# An aspartate beside a hydrophobic face: designing a minibinder for a fly kinase

A negatively charged aspartate stands out at this binding site, at the edge of a helical surface rich in leucine, isoleucine and methionine. It belongs to mitogen-activated protein kinase kinase kinase 7-like isoform X1 from Drosophila innubila.

Target sequence: MILDRIYKTEYTAPEVLVESKYTEKSDVYSFGIILWEVMSRKKPFSEMSLLEIMDKVQKGIRPDLNDANIFKNTNPIKDFNTKCWHSDPQKRPTMKNLILSLGNMLLSA

The starting design is an 85-residue minibinder: MKEKIDKELVKELLDALIRVVKKHMNRKASKYKGKLSDEYSEKLDNLLDKVEKFKEDLSSSDIGDIMDDLVEIFDEILEKIKKLN

Predicted starting complex, target first:
């Protein structure tokens, strides 16, 4: 299901696409795209070329959170998703925070 | 979260989380060839197998156990990397 997908361009942070800056925060970005994919049951940036994806992601464009039909606007997972794929890596959660936050959200259901 | 999150969705999220953690840890451990990288990759693969083998809904206890294991693995490898620096 998500075997090799996390290495593809659709899941790649803008700072990796532009500067090859691989960090824990770029992996958190990839999780943000996967989280959206799971919640929406849709493929990220479908029907876009590689160059289109790179251009839009650098401009801050992200998959549409309204396509994540499982959650309503007040759902904390939607807000967390937004933080994970923030354009500024420093605004994204750490890997540890990602683990703890997702766990809390799944257990609080 | 409401009861609308079904077992398949929870399993997919846990699977995705563990795989992203594994990707991150493999990158951090790559400088320390051999035992460190292999040991933690195996632990995370075992956790993935545990998630994939659930045939029934994951209980809150099951989710908690998986998350506790993941946190423990994550903390342990980071501690060992810290000692190597």
């Amino acid at each position: 299901m998500i075997l090799d997908r996390i290495y593809k361009t659709e899941y790649t942070a803008p700072e990796v696409l532009v500067e090859s800056k691989y960090t824990e925060k770029s992996d958190v970005y990839s999780f943000g795209i996967i989280l959206w994919e799971v919640m929406s049951r849709k493929k990220p940036f479908s029907e876009m070329s590689l160059l289109e994806i790179m251009d839009k992601v650098q401009k801050g464009i992200r998959p549409d959170l309204n396509d994540a039909n499982i959650f309503k606007n007040t759902n904390p997972i939607k807000d967390f998703n937004t933080k994970c794929w923030h354009s500024d890596p420093q605004k994204r959660p750490t890997m540890k925070n990602l683990i703890l936050s997702l766990g809390n959200m799944l257990l609080s259901a | 979260m409401k009861e609308k999150i079904d077992k398949e969705l929870v399993k997919e999220l846990l699977d995705a989380l563990i795989r992203v953690v594994k990707k991150h840890m493999n990158r951090k451990a790559s400088k320390y060839k051999g035992k460190l990288s292999d040991e933690y990759s195996e632990k995370l693969d075992n956790l993935l197998d545990k998630v994939e083998k659930f045939k029934e809904d994951l209980s809150s206890s099951d989710i908690g156990d998986i998350m506790d294991d993941l946190v423990e693995i994550f903390d342990e490898i980071l501690e060992k990397i810290k000692k190597l620096n």

The binder's helix 1 runs across the target's Val38, Phe31 and Ile99 toward that aspartate, Asp27. Helix 3 lies alongside, covering the target from Met95 to Leu107. Each round makes swaps in the current lead, the best design so far. Every structure and binding outcome here is computed, and none is measured.

## The hydrophobic centre and its charged rim

Round 1 swaps methionine 1 to isoleucine and leucine 17 to phenylalanine. Predicted affinity falls sharply relative to the starting design. Binder position 1, in a loop, makes no lasting contact either way. On helix 1, Phe17 meets the same target residues as leucine: Phe31, Leu98, Ile99 and Leu102. However, the binder's Val20 and Val21 lose the target's Met95, and its Glu12 loses Val38, suggesting that the ring props the helix away.

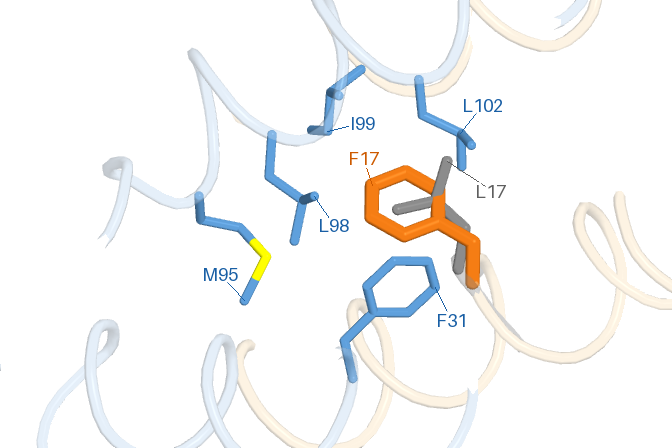
Leucine 17 (gray) to phenylalanine (orange), with the target's Phe31, Met95, Leu98, Ile99 and Leu102 in blue. Here and below, any dashes link polar atoms that lie close in one sampled model; the text counts only contacts that most of the models share.

Round 2 changes leucine 70 to methionine and aspartate 75 to tyrosine, both on helix 3. The variant's modelled affinity decreases steeply. Met70 gives up leucine's contact with the target's Ile99, while Tyr75 trades a salt bridge to the target's Lys96 for a hydrogen bond and packing. Either loss could matter.

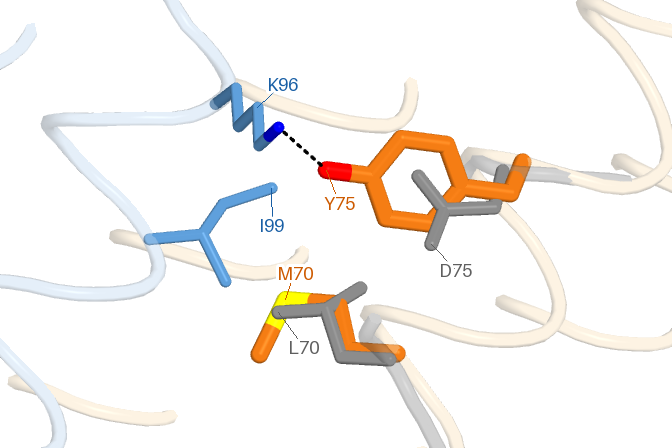
Leucine 70 to methionine and aspartate 75 to tyrosine, with the target's Lys96 and Ile99.

Round 3 tries valine 21 to leucine and lysine 23 to aspartate: a probable impairment in predicted binding. Leu21 still touches the target's Met95 and Ile99. Asp23 hydrogen-bonds to the target's Tyr7, but puts a negative charge near Asp27, where lysine makes a salt bridge. Repulsion is plausible, though the bulkier Leu21 may contribute.

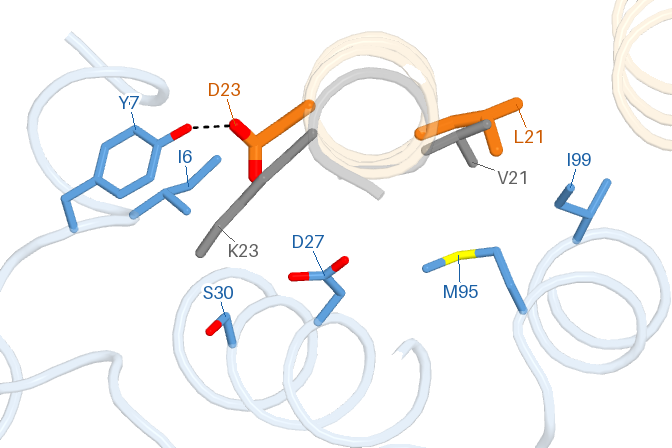
Valine 21 to leucine and lysine 23 to aspartate, with the target's Tyr7, Asp27, Met95 and Ile99.

Round 4 swaps aspartate 15 to asparagine and phenylalanine 74 to tyrosine. Computed affinity stays about level. Asn15, on helix 1, only grazes the target's Ile2. On helix 3, Tyr74 keeps phenylalanine's contacts with the target's Met95, Lys96 and Ile99, so there seems to be room for a hydroxyl. Neither swap is kept.

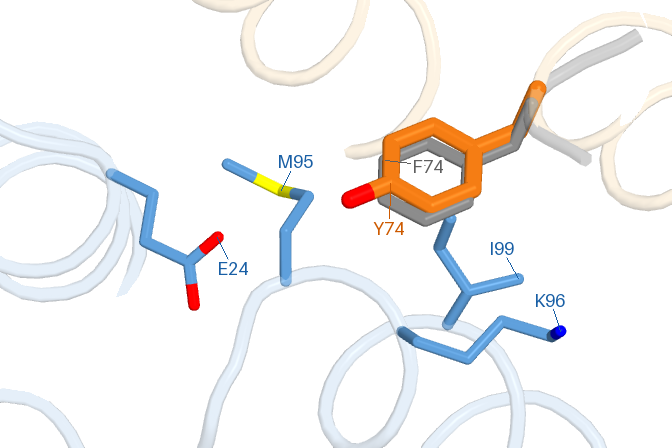
Phenylalanine 74 to tyrosine, with the target's Glu24, Met95, Lys96 and Ile99.

Round 5 changes alanine 16 to lysine and leucine 17 to tyrosine. Predicted affinity decreases greatly. The variant cannot be placed reliably on the target, so its contacts are unknown. In the current lead, Ala16 brushes the target's Phe31 and Ile34, a greasy setting that would probably suit a long, charged side chain poorly.

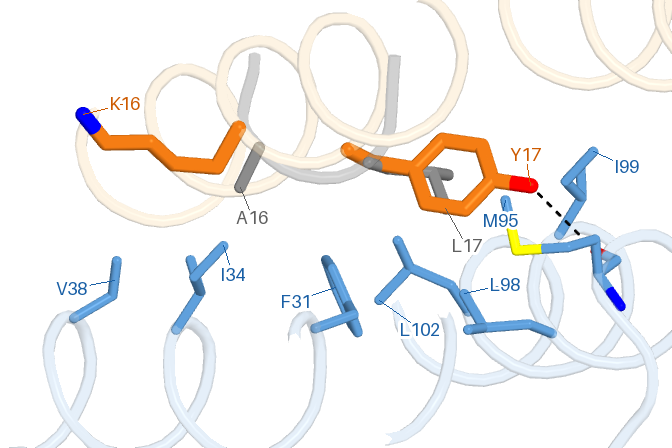
Alanine 16 to lysine and leucine 17 to tyrosine, with the target's Phe31, Ile34, Ile99 and Leu102.

Round 6 tries lysine 23 to valine and methionine 67 to isoleucine: a probable improvement in modelled binding. Val23 gives up lysine's salt bridge to the target's Asp27 and hydrogen bond to the Ile6 backbone, resting against Leu3 and Ile6. Hydrophobic burial may be worth more here than those polar bonds. On helix 3, Ile67 keeps the target's Gly103 but loses Ile99, and the binder's Ile63 gains Leu106. Either swap could be responsible, and both enter the current lead.

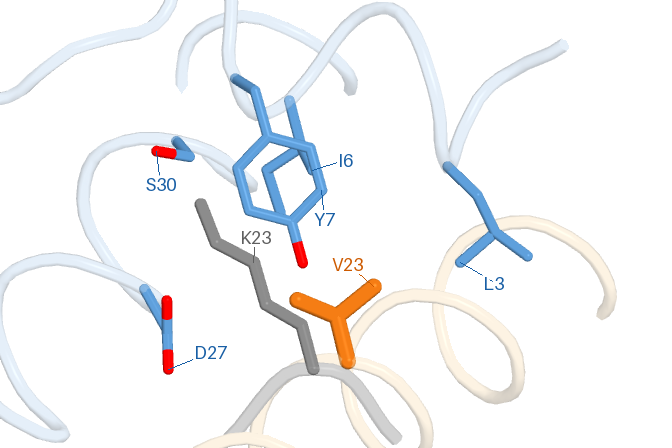
Lysine 23 to valine, with the target's Leu3, Ile6, Tyr7 and Asp27.

## Helix 1 and the N-terminal loop

Round 7 swaps isoleucine 5 to valine and leucine 17 to tyrosine. Predicted affinity falls far below the current lead's. In the loop, binder position 5 shifts from the target's Ala109 to Leu106. Tyr17 hydrogen-bonds to the backbone of the target's Met95 but loses Leu102, while the binder's Leu13, Val21 and His24 all give up packing. The new bond may not repay the disturbance along the helix.

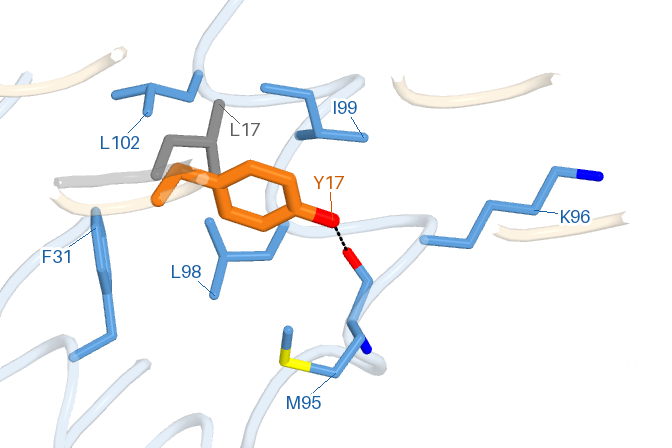
Leucine 17 to tyrosine, with the target's Met95, Leu98, Ile99 and Leu102.

Round 8 changes lysine 2 to proline and glutamate 3 to tyrosine. Expected affinity is roughly maintained. Binder position 2 stays clear of the target, while Tyr3 settles against the target's Asn73 and Pro76. This extra contact at the loop's tip brings no evident benefit, and the current lead stands.

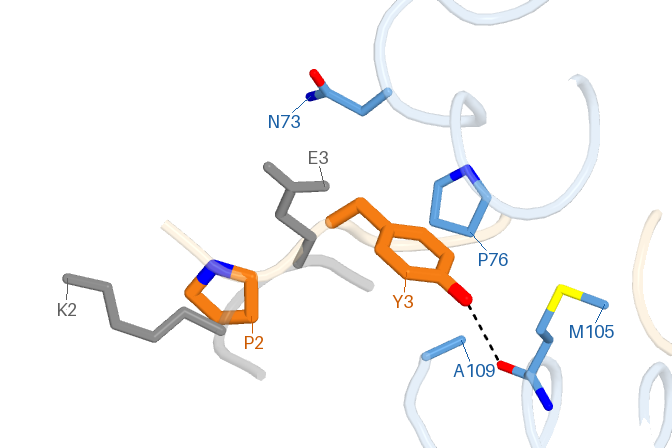
Lysine 2 to proline and glutamate 3 to tyrosine, with the target's Asn73 and Pro76.

Round 9 tries arginine 19 to glutamate and arginine 27 to glutamate: a probable setback for computed affinity. Glu19 stays against the target's Ile2 and adds a hydrogen bond to its backbone. Glu27 hydrogen-bonds to the target's Tyr7 but loses arginine's contact with Tyr22 and salt bridge to Asp27. As in round 3, an acid near that aspartate is a likely liability.

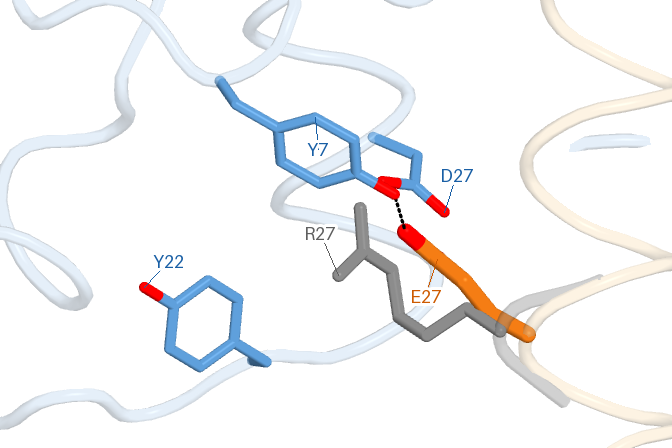
Arginine 27 to glutamate, with the target's Tyr7, Tyr22 and Asp27.

Round 10 swaps glutamate 3 to glutamine and glutamate 8 to glycine. Predicted affinity holds about level. Gln3 only skims the target's Asn73 and Ala109, and position 8 on helix 1 has no stable partner before or after. Both look peripheral, and neither swap is carried forward.

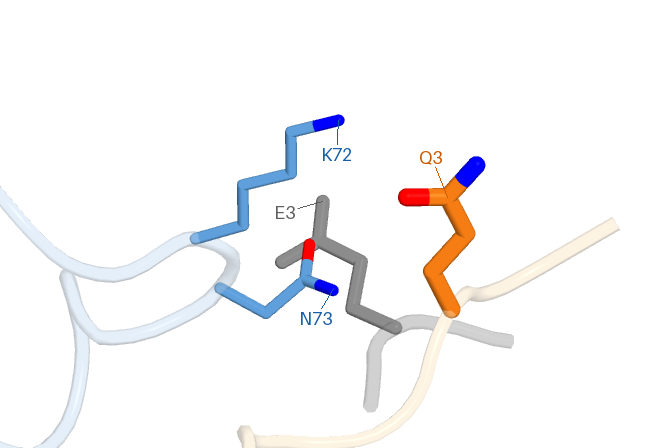
Glutamate 3 to glutamine, with the target's Lys72 and Asn73.

Round 11 changes glutamate 12 to lysine and leucine 17 to phenylalanine. Modelled affinity decreases sharply. Lys12 still touches the target's Val38, but its positive charge cannot pair with Arg41. With Phe17 present, neighbouring contacts again slip: the binder's Leu13 loses the target's Leu106, and its Val21 loses Met95. Charge and crowding may both contribute.

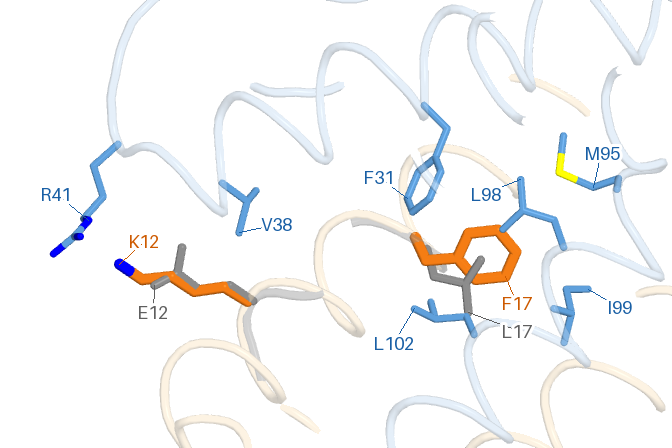
Glutamate 12 to lysine and leucine 17 to phenylalanine, with the target's Phe31, Val38, Arg41 and Ile99.

Round 12 tries isoleucine 5 to leucine and leucine 70 to valine: a probable gain in predicted affinity. Binder position 5 moves from the target's Ala109 to Thr74, Ile77 and Leu106, perhaps because leucine's branching fits that largely hydrophobic patch better. On helix 3, the smaller Val70 retains the target's Ile99, which methionine loses in round 2. Their effects cannot be separated, and both swaps join the current lead.

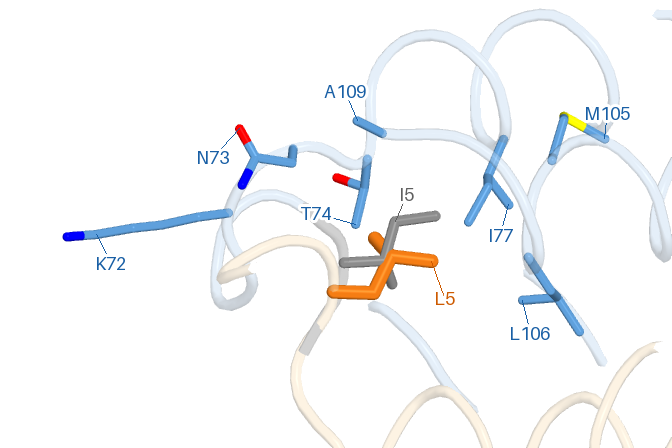
Isoleucine 5 to leucine, with the target's Thr74, Ile77, Leu106 and Ala109.

## The flanks and the middle of helix 1

Round 13 swaps lysine 4 to tyrosine and arginine 19 to glutamate. Computed affinity falls relative to the current lead. Tyr4 exchanges the loop's contact with the target's Ala109 for glancing ones with Asn75 and Pro76, while Glu19 stays on the target's Ile2. The binder's Leu9 and Leu13 also lose the target's Phe71 and Leu35, respectively, so looser packing may be the cost.

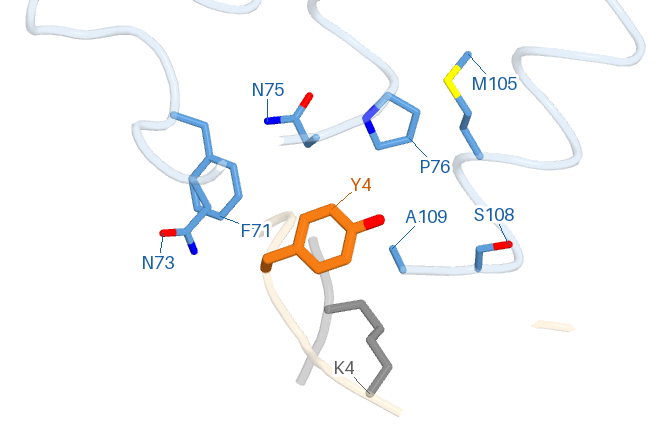
Lysine 4 to tyrosine, with the target's Phe71, Asn75, Pro76 and Ala109.

Round 14 changes lysine 31 to glutamine on helix 1 and aspartate 65 to serine on helix 3. Predicted affinity decreases. Neither position engages the target consistently, before or after. The binder's Leu13 loses the target's Leu35, but the contacts offer no direct explanation.

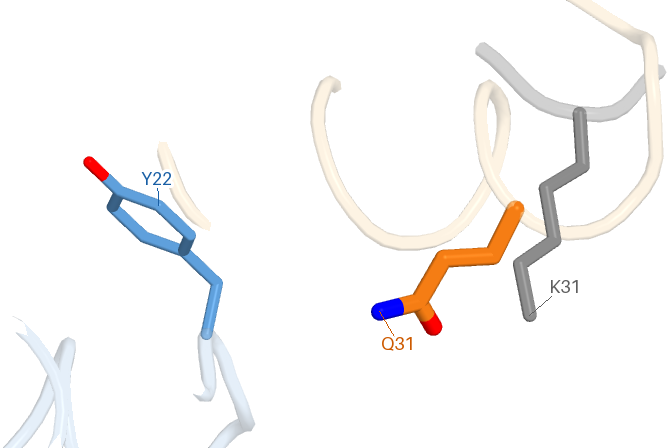
Lysine 31 to glutamine, with the target's Tyr22.

Round 15 tries glutamate 12 to aspartate and serine 60 to alanine: a probable impairment in modelled binding. Asp12 keeps the salt bridge to the target's Arg41 but no longer rests on Val38, hinting that length matters as well as charge. Position 60, on helix 3, grazes the target's Leu107 in both versions.

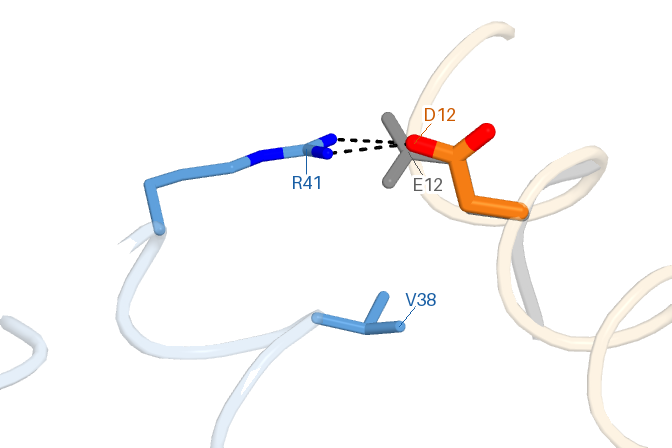
Glutamate 12 to aspartate, with the target's Val38 and Arg41.

Round 16 swaps leucine 17 to phenylalanine and arginine 19 to serine. Predicted affinity falls steeply. Ser19 still meets the target's Ile2, and Phe17 adds the target's Leu98 to leucine's partners, Ile99 and Leu102. Yet the binder's Val20 and Val21 lose the target's Met95, as in round 1, again suggesting that the ring is too large.

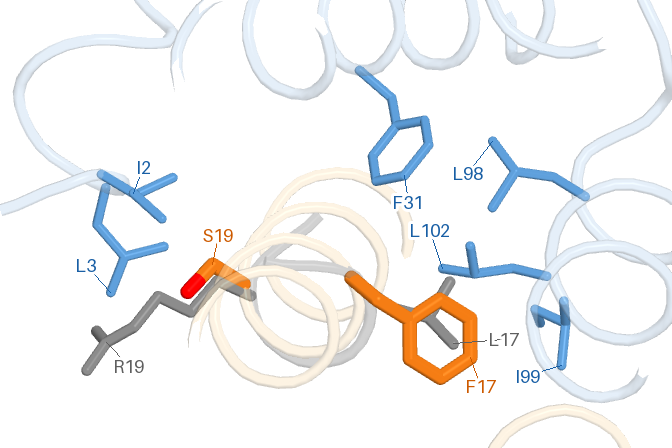
Leucine 17 to phenylalanine and arginine 19 to serine, with the target's Ile2, Leu98, Ile99 and Leu102.

## The whole interface

The best design is the one from round 12, which is predicted to bind better than the start and has a confidently modelled interface. It carries isoleucine 5 to leucine, lysine 23 to valine, methionine 67 to isoleucine and leucine 70 to valine.

Final sequence: MKEKLDKELVKELLDALIRVVKVHMNRKASKYKGKLSDEYSEKLDNLLDKVEKFKEDLSSSDIGDIIDDVVEIFDEILEKIKKLN

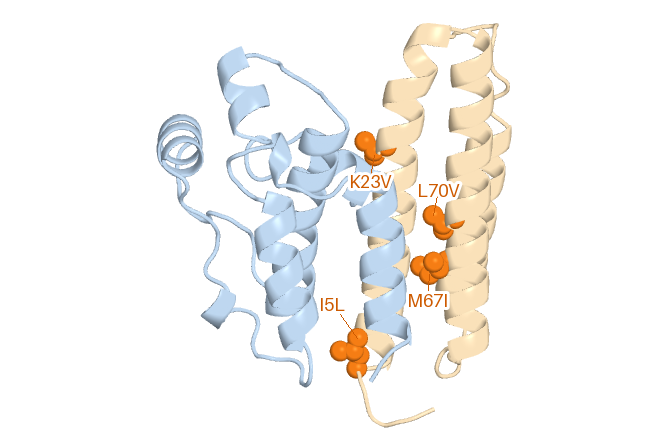
The final complex, with the target pale blue, the binder pale orange and side chains that differ from the start as orange spheres.

Because the swaps come in pairs, each position's preference is an inference. The predictions favor an aliphatic stripe on binder helix 1, with Leu13, Leu14, Leu17, Val20 and Val21 covering the target's hydrophobic centre, and Leu5 and Val23 extending it at either end. On helix 3, they favor branched hydrophobic residues at 63, 67 and 70, and accept phenylalanine or tyrosine at 74.

Around the rim, they favor complementary charges: the binder's Glu12, Arg27 and Asp75 face the target's Arg41, Asp27 and Lys96, respectively, and the binder's His24 also hydrogen-bonds to Asp27. Binder Arg19 looks worth keeping, since every variant replacing it fares worse.

The predictions disfavor shortening or reversing the acid at binder position 12, and placing acids at 23 or 27, beside the target's aspartate. Most consistently, they disfavor an aromatic ring at 17: every variant with phenylalanine or tyrosine there is predicted to bind far more weakly.